User: The target is a cupin domain-containing protein from Terriglobus roseus.

Target sequence: MNRREMMIAVSASALLGKGLVAEAKTGSAAEPLLKDSKVYQFEDLPRVHLAHGQEDQVVLQGALATGEGLEVHETTLPPGQMPHLAHRHIHSELMLVRSGLLEFDNDGTKTVAGPGGVFFVGSNVLHAVKCVGDVAANYYVVAIGRG

Starting minibinder: NKKKKRKKDEKYVKNQALILRFLRFKAKNLLEGAEQELEEEGESEEIEEEIEELKDAIKNIEKLLRKFLKFAKKKRAQGSVTKKDAKKFFKAQQ

Here is the predicted structure of the unmutated complex.
Amino acid sequence: MNRREMMIAVSASALLGKGLVAEAKTGSAAEPLLKDSKVYQFEDLPRVHLAHGQEDQVVLQGALATGEGLEVHETTLPPGQMPHLAHRHIHSELMLVRSGLLEFDNDGTKTVAGPGGVFFVGSNVLHAVKCVGDVAANYYVVAIGRG
Amino acid sequence: NKKKKRKKDEKYVKNQALILRFLRFKAKNLLEGAEQELEEEGESEEIEEEIEELKDAIKNIEKLLRKFLKFAKKKRAQGSVTKKDAKKFFKAQQ
């Protein structure tokens, strides 16, 4: 899914809020402090359905007591799909394969990994992920740092 | 029972906020990528339009998140917040 397609999906999901413009309220949208330990069951995770059959399973987002931002989700990718075109960003990521086969593109170097495989993406490194098997793949994404 | 339903309802409400935070995070990542691409290419009307659209989407998500968190806080102060409350909130935002 390219940036335009992702933006359309994000905008469609946010359209529920388009009705009111009287925002400017005192409520805070600040990142929550992740202070409580918790076990997350896969079947209980909230789901976001995206284009081309992709599903994201959202785990958590917030700030650690030490100051770092943390975002964790899982992604289920159908065969042949990418979550988005290659991109880069300042925060680092770990992508951990739970099932299926993923091709990780590390700044032009492509490597296929199956379950248990891990891709660490450093700051501002161009990267991409593609499901290359004939069954859907699932992987965790752990985004670390300031997003 | 009533306590179990309240826990399920509260989880649903928290999950809706989490989804909005997740969508904001994804949009911010896309914006960062687009801004970097524009810097590398110089001027591009197409990329500049994408950047403005992403900024608008982020702004809308943040407004919705703030309103929803305030709504949920008010309902909790009145007793509890329910899945039905959350669904009504989002329908009213259309």

Advisor: All structures and binding effects here are computed predictions, not experimental findings.

User: Does K11H/F22V improve binding, or is it a liability?

Advisor: It's a predicted liability. The binder's Phe22 lies against target Val48, Asp56, Val58, Glu71 and His73, whereas the smaller valine reaches only Val58 and Glu71. Binder His11 also loses lysine's salt bridge to target Asp44. Either loss could matter, and the starting design remains the parent.

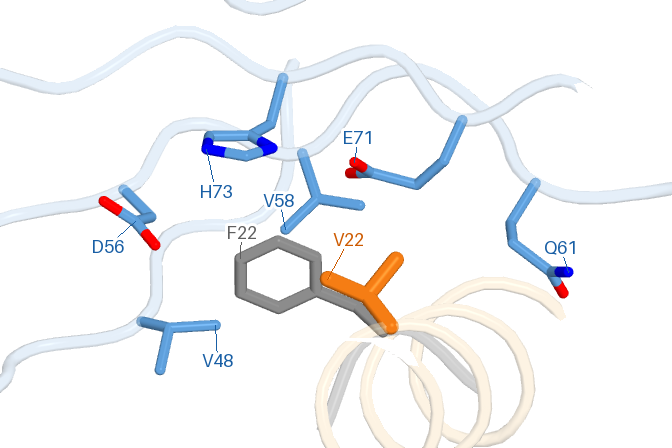
F22V beside target Val48, Asp56, Val58, Glu71 and His73, with the old side chain gray, the new one orange and target residues blue. Dashes in these pictures mark polar contacts in a single prediction; the description keeps to bonds found in a majority of the models.

User: Is F22H/K28Q/A57L a gain or a loss?

Advisor: A predicted gain, so this mutant becomes the parent. Binder His22 keeps a ring against target Val58 and His73 while adding hydrogen bonds to Asp56 and Glu71, which phenylalanine cannot make. On the binder's second helix, Leu57 rests on target Val10 and Ser11, where alanine hardly reached. Binder Gln28 only grazes target Arg146. The first two swaps look useful, though neither is isolated.

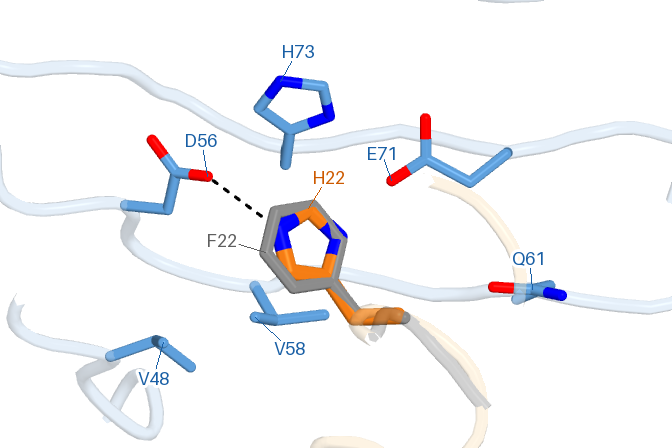
F22H with target Asp56, Val58, Glu71 and His73.

User: What would you expect from Q28N/L30M/E40M?

Advisor: Expect roughly unchanged binding, so the parent stays. Binder Met30 keeps leucine's contacts with target Met6 and Met7 but not Arg3. The binder's Asn28 falls short of target Arg146, and its Met40 gives up the salt bridge to Arg88. The contacts don't explain why these losses cost so little.

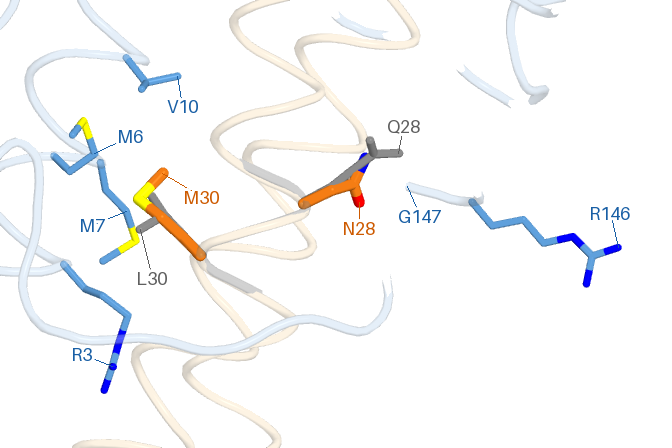
L30M and Q28N with target Arg3, Met6, Met7 and Arg146.

User: Compared with the parent, does N15F/E50W/K59R bind better?

Advisor: No, predicted binding declines, and the mutant is dropped. Binder Glu50 pairs with target Arg3; tryptophan lies against that arginine but cannot balance its charge, a plausible cost. Binder Phe15 adds target Asp44 to the existing Pro46 contact, while binder Arg59 finds no lasting partner.

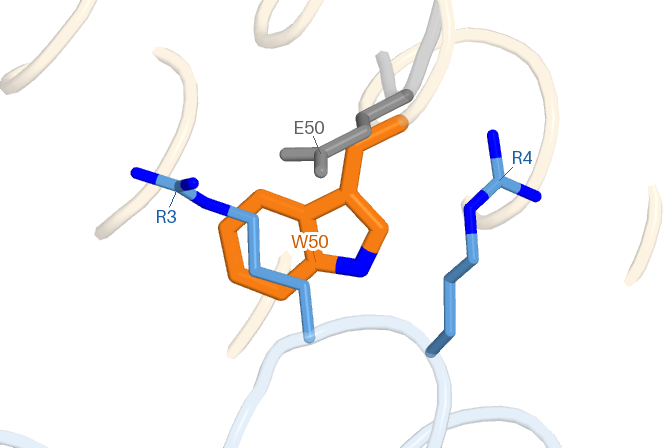
E50W beside target Arg3 and Arg4.

User: Does E32K/E62K/L65F help or hurt?

Advisor: It's predicted to hurt badly, so the parent stays. Binder Glu32 touches target His89, hydrogen-bonds to the Ile90 backbone and pairs with Arg146. Lysine trades all that for a hydrogen bond to the target's Gly147 backbone, and probably suits these basic surroundings poorly. Binder Lys62 and Phe65 also lose hold of target Ser28 and Ala29, so the blame may be shared.

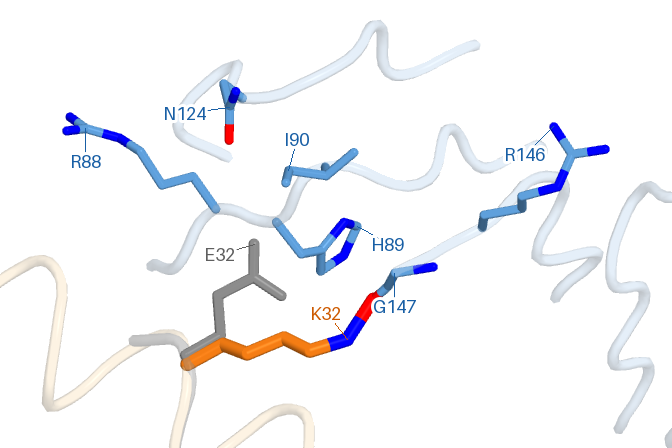
E32K with target His89, Ile90, Arg146 and Gly147.

User: Would you call Q28E/E53Q/E62G a gain or a loss?

Advisor: Seemingly neither; the prediction is a wash, and the parent stays. Binder Glu28 gains a salt bridge to target Arg146, while binder Gln53 loses one to Arg4 and loosens against Met7. Binder Gly62 lacks the side chain that met target Ser28. The gain and losses may cancel.

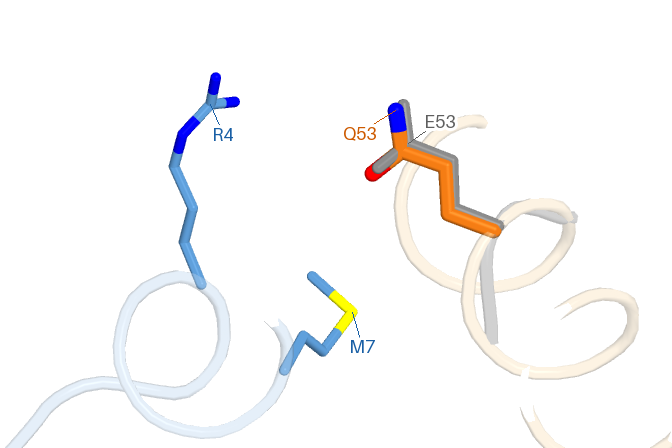
E53Q beside target Arg4 and Met7.

User: What should happen with L18F/L23T?

Advisor: Expect much weaker binding, so neither swap is kept. In the parent, binder Leu18 sits on target Val58 and Leu60, and binder Leu23 on Val10, Ser13 and Ala14. The mutant has no reliably predicted placement, so its contacts can't be read. Phenylalanine might crowd its patch, or threonine, less suited to helices, might unsettle the binder.

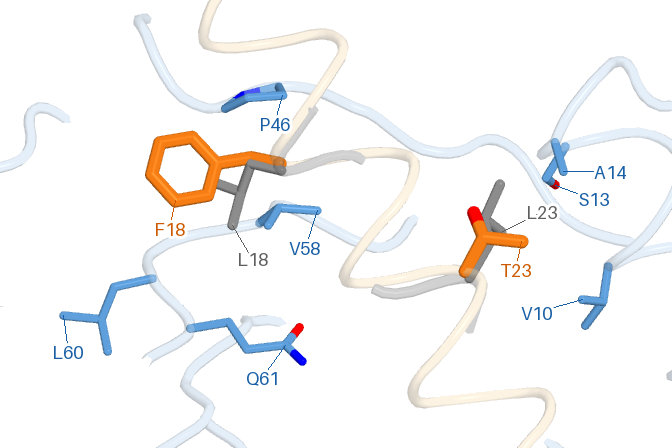
L23T and L18F with target Val10, Ser13, Ala14, Val58 and Leu60.

User: Does L18E/F25Y/L65M improve on the parent?

Advisor: No, predicted binding falls sharply, and the parent stays. Binder Glu18 only brushes target Pro46 and Val58, and a charge probably suits leucine's greasy patch poorly. Binder Tyr25 keeps target Glu71 but exchanges phenylalanine's His91 and Ala143 contacts for Gln61 and Arg146. Binder Met65 lets go of target Ala29. Any of these could contribute.

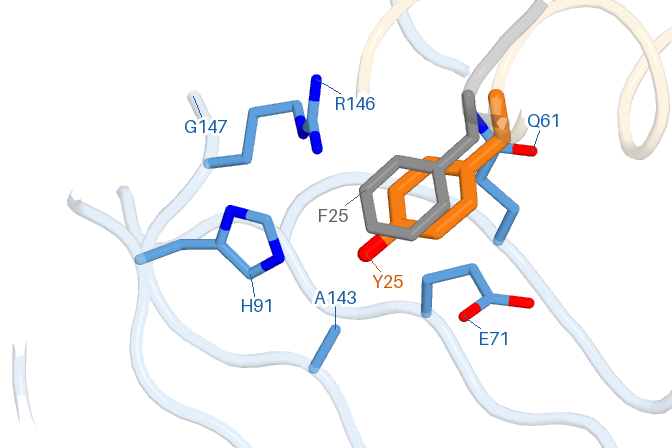
F25Y with target Gln61, Glu71, His91, Ala143 and Arg146.

User: Is K11L/L57Y/L65I an improvement or a liability?

Advisor: Neither; it's predicted to be neutral and isn't carried forward. Binder Tyr57 meets target Met7 and Leu16 instead of Val10 and Ser11, perhaps an even trade. Binder Leu11 loses the salt bridge to target Asp44, and binder Ile65 only skims Ser28 and Ala29, without evident net cost.

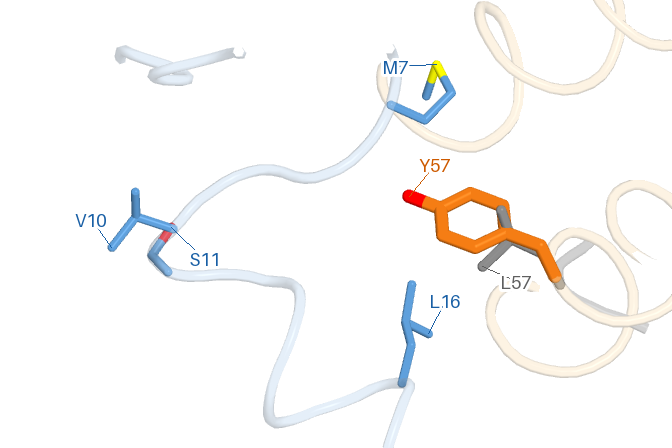
L57Y with target Met7, Val10, Ser11 and Leu16.

User: Is L18S/E53R/N60L a gain or a loss?

Advisor: A predicted loss, so the parent stays. Small, polar Ser18 on the binder gives up leucine's packing against target Val58 and Leu60. Binder Arg53 pairs with target Glu5 instead of Arg4, and binder Leu60 meets target Leu20 instead of Leu16 and Val21. The binder also shifts position, which blurs the cause, but every mutant replacing its Leu18 has fared worse.

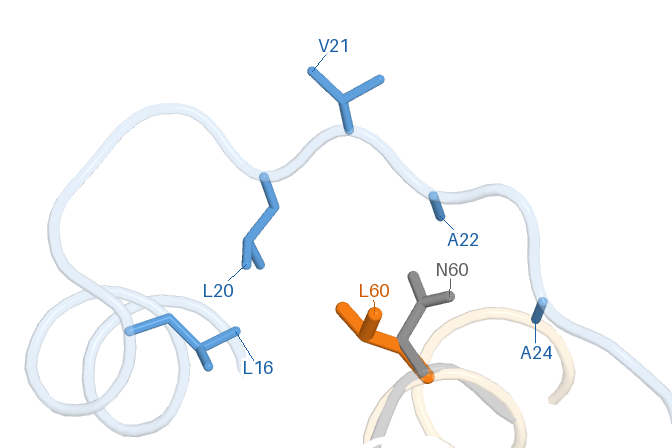
N60L with target Leu16, Leu20 and Val21.

User: What would you expect from L23K/E40D?

Advisor: Expect about the same binding, leaving the parent in place. Binder Lys23 still touches target Val10, presumably through its hydrocarbon stem, but loses leucine's contacts with Ser13 and Ala14. Binder Asp40, though shorter than glutamate, preserves the salt bridge to target Arg88.

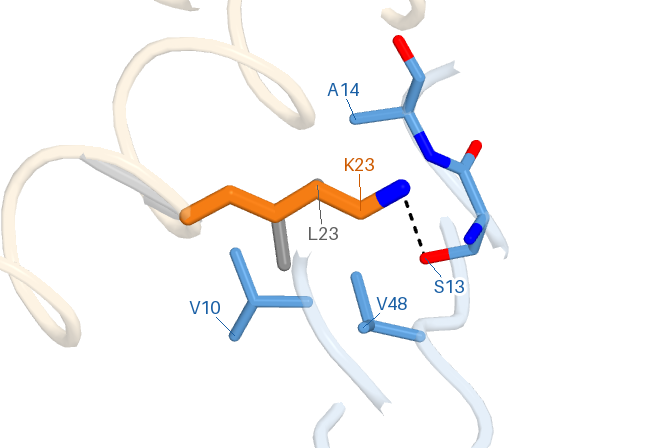
L23K beside target Val10, Ser13 and Ala14.

User: And does N15D/L23K bind better than the parent?

Advisor: Yes, predicted binding improves, and this becomes the parent. Here binder Lys23 both touches target Val10 and hydrogen-bonds to Ser13. Binder Asp15 rests on target Pro46 as asparagine did, while binder Lys11 trades its salt bridge with target Asp44 for a bond to that residue's backbone. Since L23K also appeared in a neutral mutant, it can't simply take the credit.

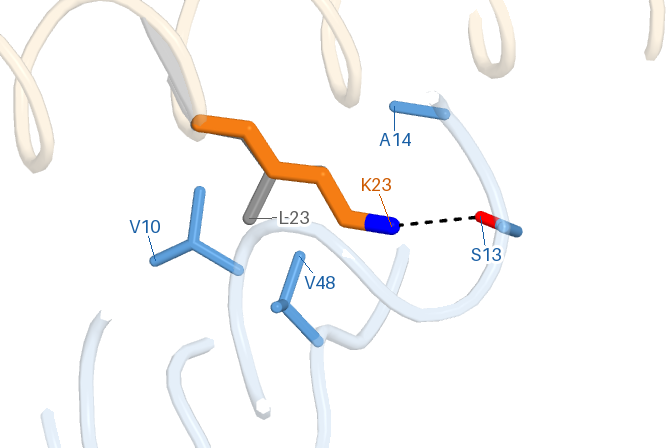
L23K with target Val10, Ser13 and Ala14.

User: Does E32D/G33D/K63V help or hurt?

Advisor: It's predicted to help, giving a new parent. Binder Gly33 scarcely reached target Arg3, but Asp33 forms salt bridges with Arg3 and Arg88, touches His87 and hydrogen-bonds to the Arg88 backbone. Binder Asp32 keeps glutamate's contacts and adds packing on target Ile90, while binder Val63 just grazes Lys25. An acid between arginines is the likeliest reason, though the swaps aren't separated.

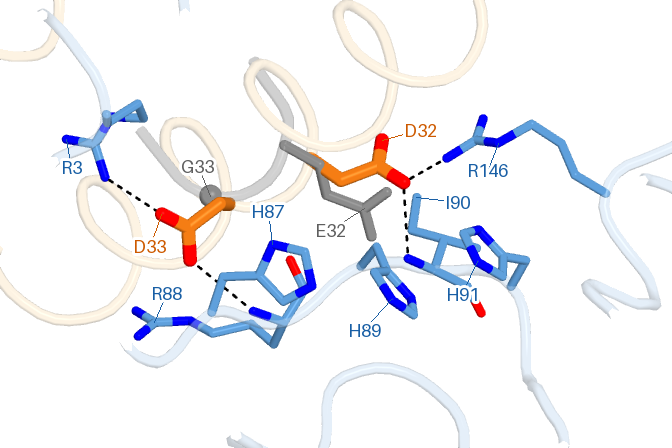
E32D and G33D with target Arg3, His87, Arg88, His89, Ile90 and Arg146.

User: Would you call K26L/N60R/E62S a gain or a loss?

Advisor: A wash in the predictions, so the parent stays. Binder Leu26 keeps target Val10 but forfeits lysine's salt bridge to Asp56. Binder Arg60 settles against target Leu20, which asparagine only brushed, and binder Ser62 meets Ser28 as glutamate did.

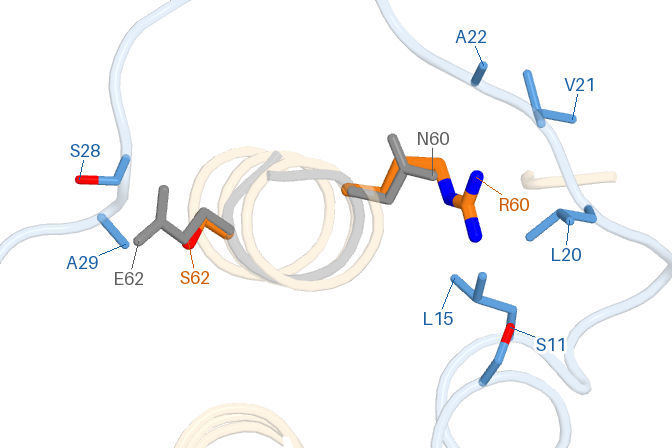
N60R and E62S with target Leu20, Ala22, Ser28 and Ala29.

User: What should happen with D32M/A34G/E50F?

Advisor: Expect weaker binding, so the mutant is dropped. Binder Met32 keeps target His89 but loses the Ile90 backbone bond and Arg146 salt bridge. Binder Phe50 exchanges salt bridges with target Arg3 and Arg4 for packing on Met7, Ile8 and Ser11. Binder Gly34 loses target Arg3, and the whole binder shifts. The new hydrophobic contacts apparently don't repay the lost charge pairs, though glycine may also loosen the helix.

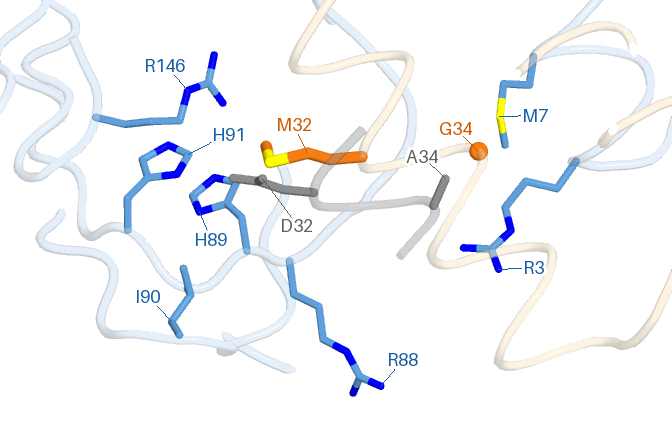
D32M and A34G with target Arg3, Met7, His89, Ile90 and Arg146.

User: Does N60R/E62S improve on the parent?

Advisor: No, predicted binding is on a par, and the parent stays. Binder Arg60 now touches target Leu16 and hydrogen-bonds to the Gly17 backbone, while binder Ser62 only skims Ser28 and Ala29. Arginine's changing partners suggest a loose contact. The outcome is similar with or without K26L, so the binder's Lys26 salt bridge appears dispensable here.

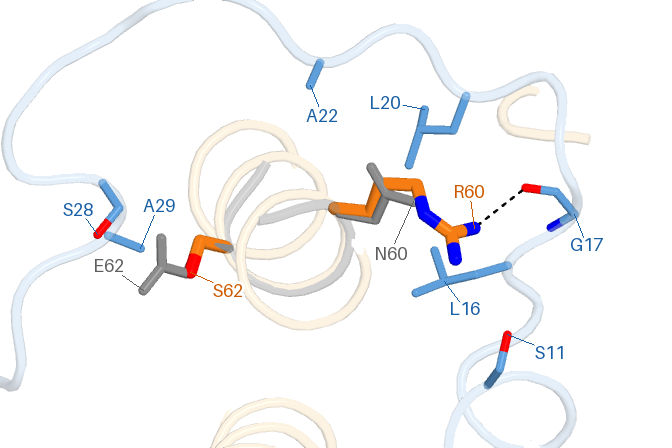
N60R and E62S with target Leu16, Gly17, Ser28 and Ala29.

User: Which design is best overall, and what does this target want?

Advisor: The best carries N15D/F22H/L23K/K28Q/E32D/G33D/A57L/K63V. It is predicted to bind far better than the start, with a confidently modelled interface.

Its sequence is: NKKKKRKKDEKYVKDQALILRHKRFKAQNLLDDAEQELEEEGESEEIEEEIEELKDLIKNIEVLLRKFLKFAKKKRAQGSVTKKDAKKFFKAQQ

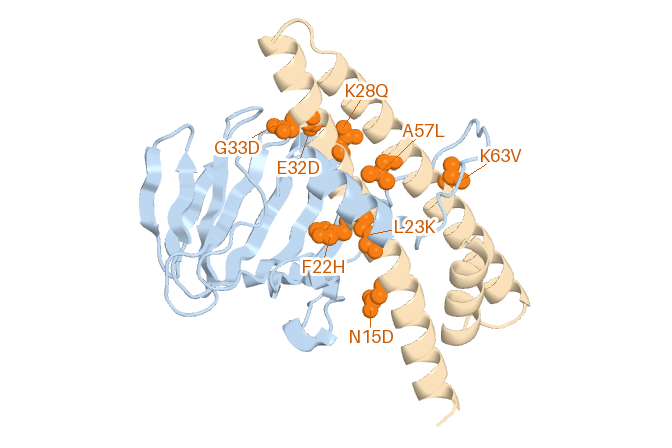
The whole final complex, with the target pale blue, the binder pale orange and side chains that differ from the start as orange spheres.

The predictions favor a first helix that combines hydrophobic packing with well-placed polar groups, although grouped swaps leave individual contributions uncertain. On the binder, they favor Leu18 against target Val58 and Leu60, Phe25 against Glu71, His91 and Ala143, and a hydrogen-bonding ring, His22, beside Asp56 and Glu71.

They also favor acids facing the target's arginines: binder Asp32 at Arg146, Asp33 between Arg3 and Arg88, and Glu50 at Arg3 and Arg4. Binder Leu30, Leu54 and Leu57 supply hydrophobic cover along the target helix from Met6 to Ser11. Binder positions 26, 28, 40 and 60 appear more forgiving.

The predictions argue against replacing the binder's Leu18 with a polar or bulkier residue, shrinking position 22 to valine, putting lysine or methionine at 32, or trading the acid at 50 for an aromatic ring.